The target is a reactive intermediate/imine deaminase from Vibrionaceae. The site addressed by the binder, an antibody Fv, spans a helical surface and neighboring loops, with hydrophobic side chains set among many charged ones.

Target sequence: MKVDVVFADSAPKAVGCYCHMAVIGNTGYISGQLPLDPISMKIEGETAKEQAIQSLNNLQAILNENGLSKESVAKTVIYLKYISDFSEVNEIYSSFFGSHTPARSCFSVQALPMNALVEIEAIVAI

Starting design: VH: QITLKESGPTLVKPTQTLTLTCTVSGFSLTDYAVHWIRQPPGKALEWLGVIDWDDIKAYNAAFMSRLTITKDNSKNQVVLTMNNMDPVDTATYYCARLKRRRSDPVYWGQGTLVTVSS VL: DIQMTQSPSSLSASVGDRVTITCKASQDYMYFYAWYQQKPGKAPKLLIYDNDILETGVPDRFSGSGYGTDFTFTISSLQPEDIATYFCQQRNLSIFTFGQGTKLEIK

Co-folded model of the target and the binder:
Amino acid sequence: MKVDVVFADSAPKAVGCYCHMAVIGNTGYISGQLPLDPISMKIEGETAKEQAIQSLNNLQAILNENGLSKESVAKTVIYLKYISDFSEVNEIYSSFFGSHTPARSCFSVQALPMNALVEIEAIVAI
Amino acid sequence: QITLKESGPTLVKPTQTLTLTCTVSGFSLTDYAVHWIRQPPGKALEWLGVIDWDDIKAYNAAFMSRLTITKDNSKNQVVLTMNNMDPVDTATYYCARLKRRRSDPVYWGQGTLVTVSS
Amino acid sequence: DIQMTQSPSSLSASVGDRVTITCKASQDYMYFYAWYQQKPGKAPKLLIYDNDILETGVPDRFSGSGYGTDFTFTISSLQPEDIATYFCQQRNLSIFTFGQGTKLEIK
């Protein structure tokens, strides 16, 4: 079974040795979305709430360019710089998915790239 | 006290270039962006563009071929230039500053009405 | 391009009534919302920012909600001084889009 790689033009550029989504069979593995402005490639937002909005909008851009919807998302992982930001990030996350409830992991990490407060990855059904 | 004041001509003819100056006080242009927003009479607000603390500019795509925003940090002035004015460009022009560097407009100038007519 | 559709375009209500105004964004993203009050001949006044936060000095009868494409603004008990036009606004990055406004009148 062959792995196909996918890039999205309206999401932040995938610089370096990764893609926006890797596909095998009917499953897509979306790279963790930092809260980057897709034009400036800088972190957007000062708070975890603001950054979560941008990370999820970057995810939405990848979904749109691949003809997928939020309901295609099977699993998410939320990486937090500070676990104390969970409640605010979860409010944004719940509003984003609405009635759809992907499997989820959420935990804090020592650091995220570019000093981000939030990073969000997803696994989708194609 | 944070203030912004728009100044410039109140009447221009079609095809002419409009130049408006926003003079600011109570903050530094090296710390905050200044936005230009206009309102045609009886109509919705339209965001025109921005110049930030690093001189990075962004323009509304509908106007970007005709807009230039510049500033002089030492004079506390931001300048809007809009080419090829048309009667549909008649509006009150505002400069505004956000609450924070990346938020929503909260400090507005009083606005200046620019009429474009022959 | 993101368009904002605000409804209703005009509204008449009595003092003490609960008033609700809605906006809808044309694209399925998450947004920061703001709400403005504008009286004739005046610059807009920010009431609500970041979806549900009251600006300093704004009475708590004003509230906002929503993060997706549908968001609402509420006056819990209409007062005579609330006669104005009300605008929604979305922020995505550094770009602002405004609704067309709702003119609020007292019966």

All structures and binding effects described here were computed, and none was tested experimentally. Numbering is sequential along each chain. Binder residues are marked VH or VL, and unmarked residues belong to the target.

At the start, VL Met30, VL Phe32 and the framework residue VL Tyr67 gathered around Ile53, while CDR-H3 arginines paired with Glu44 and Glu50.

## Mutant 1: VL D28K, F32Y and L93G

These edits replaced VL Asp28, which formed a salt bridge with Lys70, VL Phe32, which lay against Glu50 and Ile53, and VL Leu93, which touched Asp37 and Glu44. The predicted verdict was a loss, so the starting design stayed.

The mutant could not be placed reliably on the target. A lysine facing Lys70 may have turned attraction into repulsion, but the three effects could not be separated.

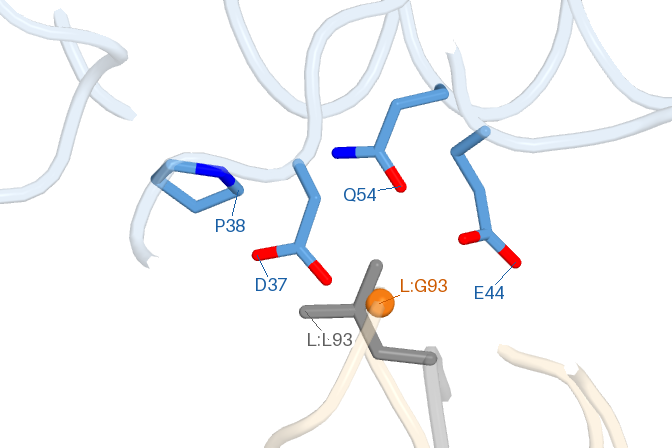
VL L93G is shown near Asp37, Pro38, Glu44 and Gln54, with the old side chain gray, the new residue orange and the target's residues blue. These views use one predicted model apiece and draw its polar contacts as dashes; some don't hold up in repeat predictions, and the text doesn't count them.

## Mutant 2: VL M30L

VL Met30, in CDR-L1, rested on Ile53, Ser95 and Phe96 and made a backbone hydrogen bond to Asn57. Under M30L, the modeled interface became neither clearly stronger nor weaker, and methionine was retained.

Leucine kept the hydrogen bond and touched Ile53, Leu56 and Phe96, while VL Leu93 lost contact with Glu44. This hydrophobic patch apparently accepted either side chain.

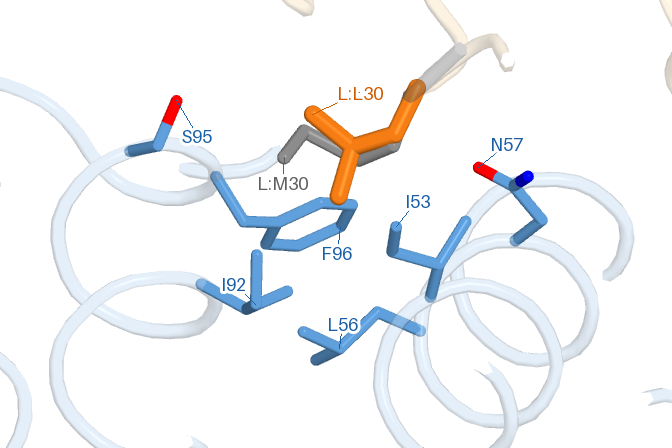
VL M30L is shown with target Ile53, Leu56, Asn57 and Phe96.

## Mutant 3: VL N92L

VL Asn92, in CDR-L3, only grazed Asn57. By prediction, N92L probably left the binder holding the target far more tightly, and this became the best design so far.

Leucine also just brushed Asn57, and VL Tyr67 lost its contacts with Lys49, so the contacts did not explain the gain. Leucine may have helped settle the loop's shape.

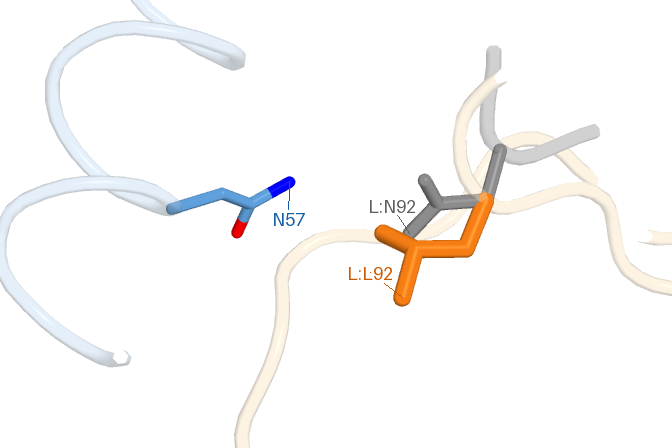
VL N92L is shown beside target Asn57.

## Mutant 4: VL M30P

In the updated design, VL Met30 touched Phe96 and kept its backbone hydrogen bond to Asn57. The M30P mutant's predicted affinity seemed far lower than that of the best design so far, and it was dropped.

No dependable binding arrangement emerged. Proline lacks an amide hydrogen and restricts the backbone, so it may have broken the bond to Asn57 or distorted CDR-L1.

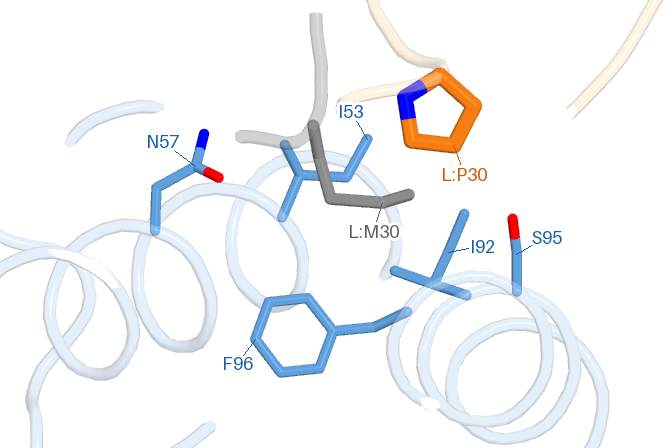
VL M30P is laid onto the earlier design's pose, near target Ile53, Asn57 and Phe96.

## Mutant 5: VL D28E

VL Asp28, in CDR-L1, held Lys70 through packing, a salt bridge and a backbone hydrogen bond. The D28E mutant was expected to bind more weakly than the best design so far and was set aside.

Glutamate kept only the backbone bond, although VL Tyr67 regained its hydrogen bond to Lys49. The charge was unchanged, so the extra methylene probably carried the carboxylate out of position.

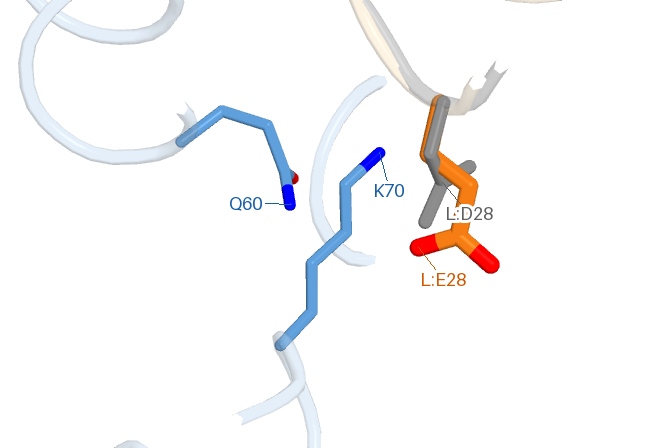
VL D28E is shown with target Gln60 and Lys70.

## Mutant 6: VH R100Y and VL L93M

VH Arg100, in CDR-H3, had no consistent partner at this stage, while VL Leu93 nestled among Asp37, Pro38, Glu44 and Gln54. The computed verdict on the pair was a loss, and neither edit was kept.

Tyrosine found no lasting contact, and methionine touched Pro38 and Asn57. New contacts appeared, including a salt bridge from VH Asp52 to Lys42, but VH Arg102 lost its bridge to Asp37. A looser hold around Asp37 may have outweighed the additions, with either edit responsible.

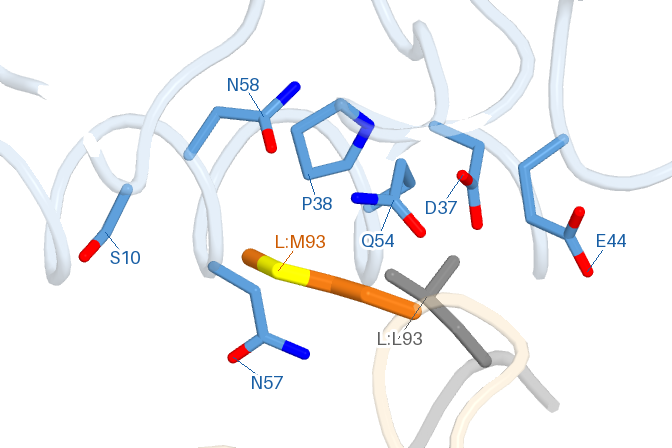
VL L93M is shown with target Asp37, Pro38, Glu44, Gln54 and Asn57.

## Mutant 7: VH D54Y and R100G

VH Asp54, in CDR-H2, formed a salt bridge with Lys42, whereas VH Arg100 lacked a regular contact. Under these edits, the modeled interface became much weaker, and both were discarded.

Tyrosine lay against Lys42 but could not pair with its charge, and glycine stayed unengaged. The lost bridge, a more flexible CDR-H3, or both could account for the drop.

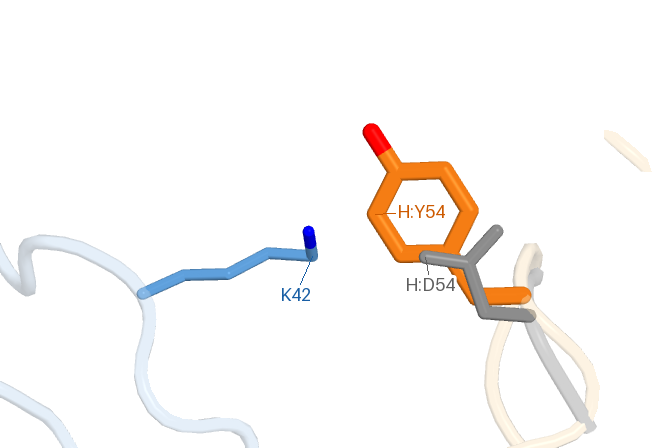
VH D54Y is shown beside target Lys42.

## Mutant 8: VL M30Y

This edit put an aromatic ring in place of VL Met30, which contacted Phe96 and Asn57. According to the prediction, M30Y probably left the binder holding less tightly, so methionine stayed.

Tyrosine preserved the backbone bond to Asn57 but leaned on Ile53 and Ile92 instead of Phe96. Methionine and leucine both reached Phe96, suggesting that the rigid ring fitted this patch less well.

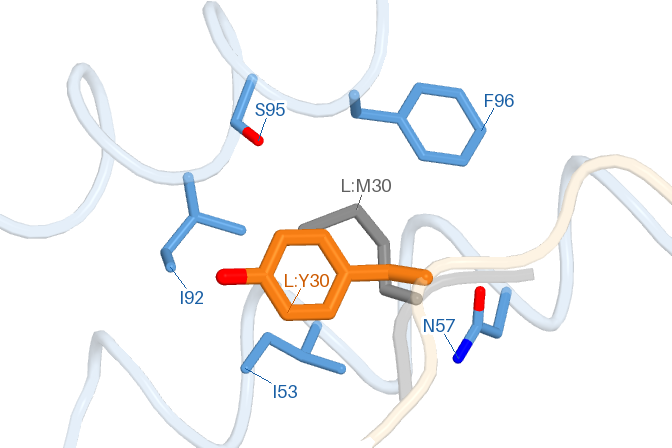
VL M30Y is shown with target Ile53, Asn57, Ile92 and Phe96.

## Mutant 9: VH D54G and VL Y29E

VH Asp54 paired with Lys42, and VL Tyr29, in CDR-L1, covered Asn57, Gln60 and Ala61 while hydrogen bonding to Asn64. The mutant's computed affinity appeared far lower than that of the best design so far, and it went no further.

Its position on the target was too uncertain to assign contacts. Both mutants lacking VH Asp54 fared badly, hinting that its salt bridge mattered, but each carried a second edit.

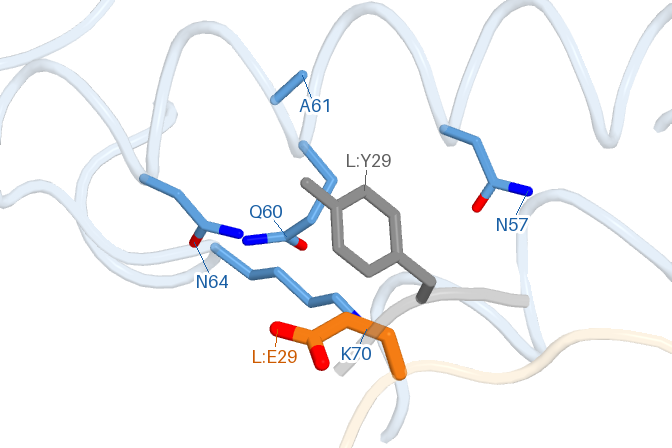
VL Y29E is laid onto the earlier design's pose, near target Asn57, Gln60, Ala61 and Asn64.

## Mutant 10: VL M30L

Leucine again replaced VL Met30 at its contacts with Phe96 and Asn57, now with VL Leu92 present. The mutant was expected to bind about as tightly as the best design so far, which stayed unchanged.

As before, leucine met Ile53, Leu56 and Phe96 and kept the backbone bond. Although it touched more residues, it probably buried a similar amount of hydrophobic surface.

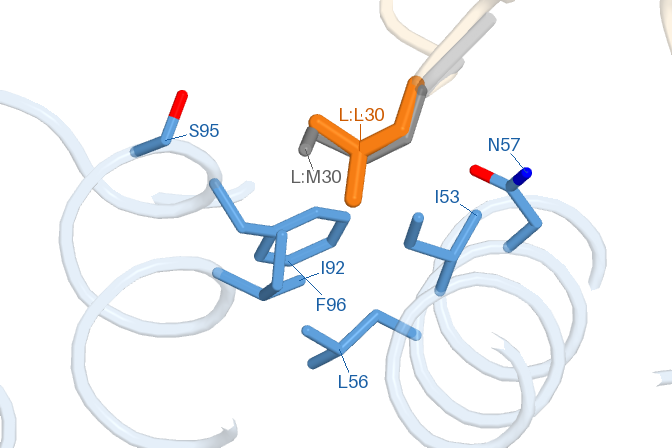
VL M30L is shown among target Ile53, Leu56, Asn57 and Phe96.

## Mutant 11: VH R102N

VH Arg102, in CDR-H3, lay along Glu44 and formed salt bridges with it and Asp37. R102N was judged a predicted loss, and arginine remained.

Asparagine still touched Glu44 but made neither bridge, and VL Leu93 lost contact with both acids. Added VH contacts with Lys42 and Ile39 apparently did not compensate. This acidic loop seemed to favor a long, positively charged partner.

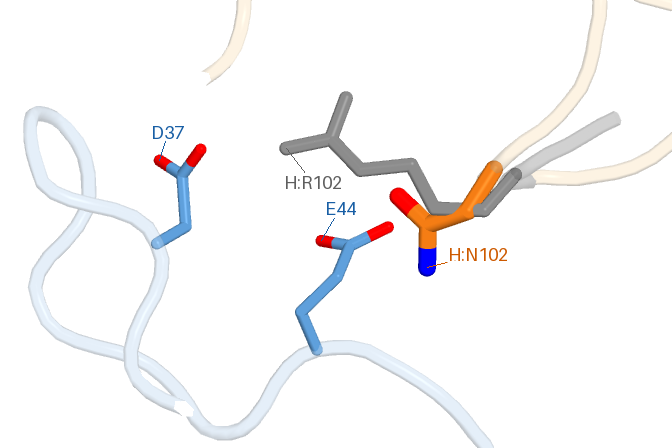
VH R102N is shown with target Asp37 and Glu44.

## Mutant 12: VL L92I

VL Leu92 made only glancing contact with Asn57. Under L92I, the modeled interface became weaker, so leucine was kept.

Isoleucine likewise skimmed Asn57. Next door, VL Leu93 lost Asp37, Glu44 and Gln54, although VL Ser94 gained a hydrogen bond to Asp37. Isoleucine branches closer to the backbone and may have shifted CDR-L3, consistent with this position shaping the loop.

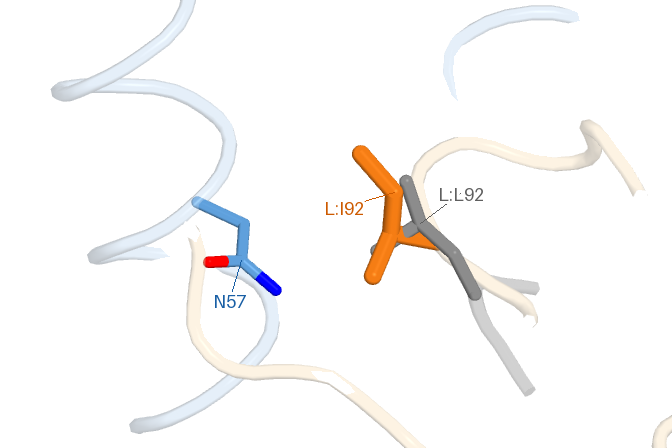
VL L92I is shown beside target Asn57.

## Mutant 13: VL Y29I, M30L and L93N

VL Tyr29 contacted Asn57, Gln60, Ala61 and Asn64; VL Met30 met Asn57 and Phe96; and VL Leu93 touched Asp37, Pro38, Glu44 and Gln54. As modeled, the three edits probably left the binder attached far less tightly, and they were dropped.

No trustworthy placement was found. Since M30L alone had been neutral, suspicion fell on the other edits or on the combination.

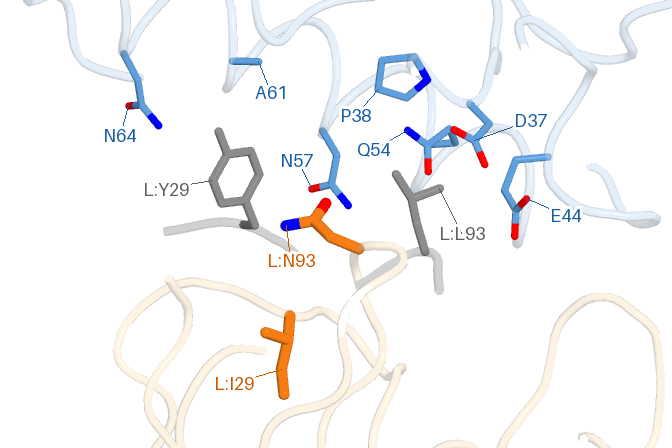
VL L93N and Y29I are laid onto the earlier design's pose, near target Pro38, Gln54, Asn57 and Asn64.

## Mutant 14: VL Y29N, L93N and F96Y

VL Tyr29 lay along the stretch from Asn57 to Asn64, and VL Leu93 sat among Asp37, Pro38, Glu44 and Gln54. VL Phe96, in CDR-L3, had no persistent target contact. The mutant's predicted affinity seemed higher than that of the best design so far, and all three edits were carried forward.

VL Asn29 only brushed Asn57 and Gln60, and VL Tyr96 remained unengaged. VL Asn93 touched Pro38 and hydrogen bonded to Gln54, while VH Asp52 and VH Trp53 gained contacts with Lys42. An amide may suit the polar surroundings of Gln54, but L93N also appeared in the previous mutant, so no single edit could take the credit.

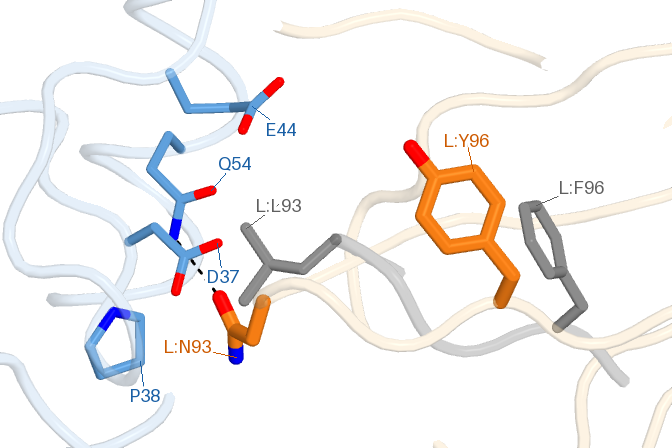
VL L93N and F96Y are shown with target Asp37, Pro38, Glu44 and Gln54.

## Mutant 15: VH R100K and VL M30L

VH Arg100 now lay against Glu46 and formed salt bridges with it and Glu50, while VL Met30 contacted Asn57 and Phe96. The mutant was expected to bind more tightly than the best design so far, and it took that place.

Leucine again met Ile53, Leu56 and Phe96 and kept the bond to Asn57. Lysine had no stable partner, but VH Arg101 reached Glu46, and VH Arg102 left Asp37, Ser40 and Glu44 for a backbone hydrogen bond to Glu46 and a salt bridge with Glu50. The earlier neutrality of M30L pointed toward this CDR-H3 rearrangement, though R100K was never tried alone.

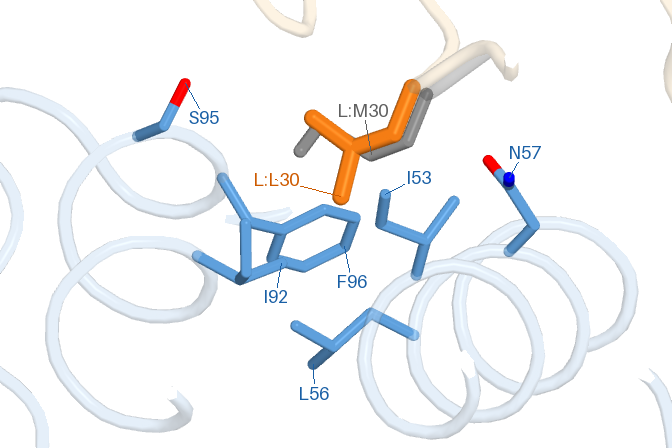
VL M30L is shown against target Ile53, Leu56, Asn57 and Phe96.

## The resulting design

Mutant 15 was the overall best, predicted to bind far better than the start. It carried VH R100K and VL Y29N, M30L, N92L, L93N and F96Y.

Final design: VH: QITLKESGPTLVKPTQTLTLTCTVSGFSLTDYAVHWIRQPPGKALEWLGVIDWDDIKAYNAAFMSRLTITKDNSKNQVVLTMNNMDPVDTATYYCARLKKRRSDPVYWGQGTLVTVSS VL: DIQMTQSPSSLSASVGDRVTITCKASQDNLYFYAWYQQKPGKAPKLLIYDNDILETGVPDRFSGSGYGTDFTFTISSLQPEDIATYFCQQRLNSIYTFGQGTKLEIK

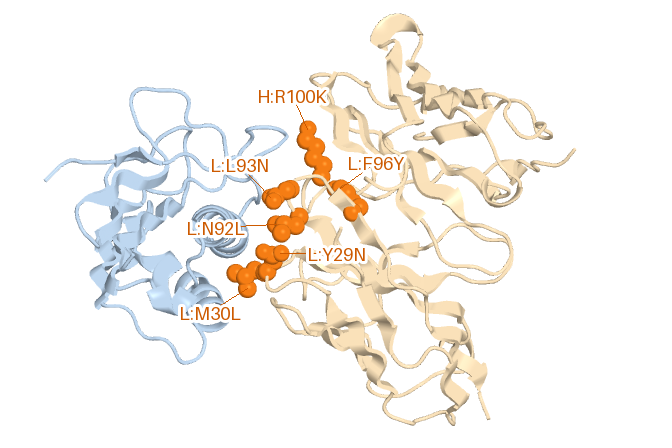
The whole final complex is shown with the target pale blue, the binder pale orange and the side chains that differ from the start as orange spheres.

On the target's helices, the predictions favored leucine or methionine at VL 30, reaching Phe96 with the backbone bonded to Asn57, alongside the aromatic VL Phe32 and VL Tyr67. In CDR-L3 they favored leucine at VL 92 over asparagine or isoleucine, despite its modest direct contact.

Around that core, they favored well-placed opposite charges: aspartate at VL 28 for Lys70, arginine at VH 102 for the acidic patch and, less certainly, aspartate at VH 54 for Lys42. VL Asn29, VL Asn93, VL Tyr96 and VH Lys100 were supported only in combination. The clearest changes to avoid, by these predictions, were proline or tyrosine at VL 30, a longer acid at VL 28, and a short, neutral amide at VH 102.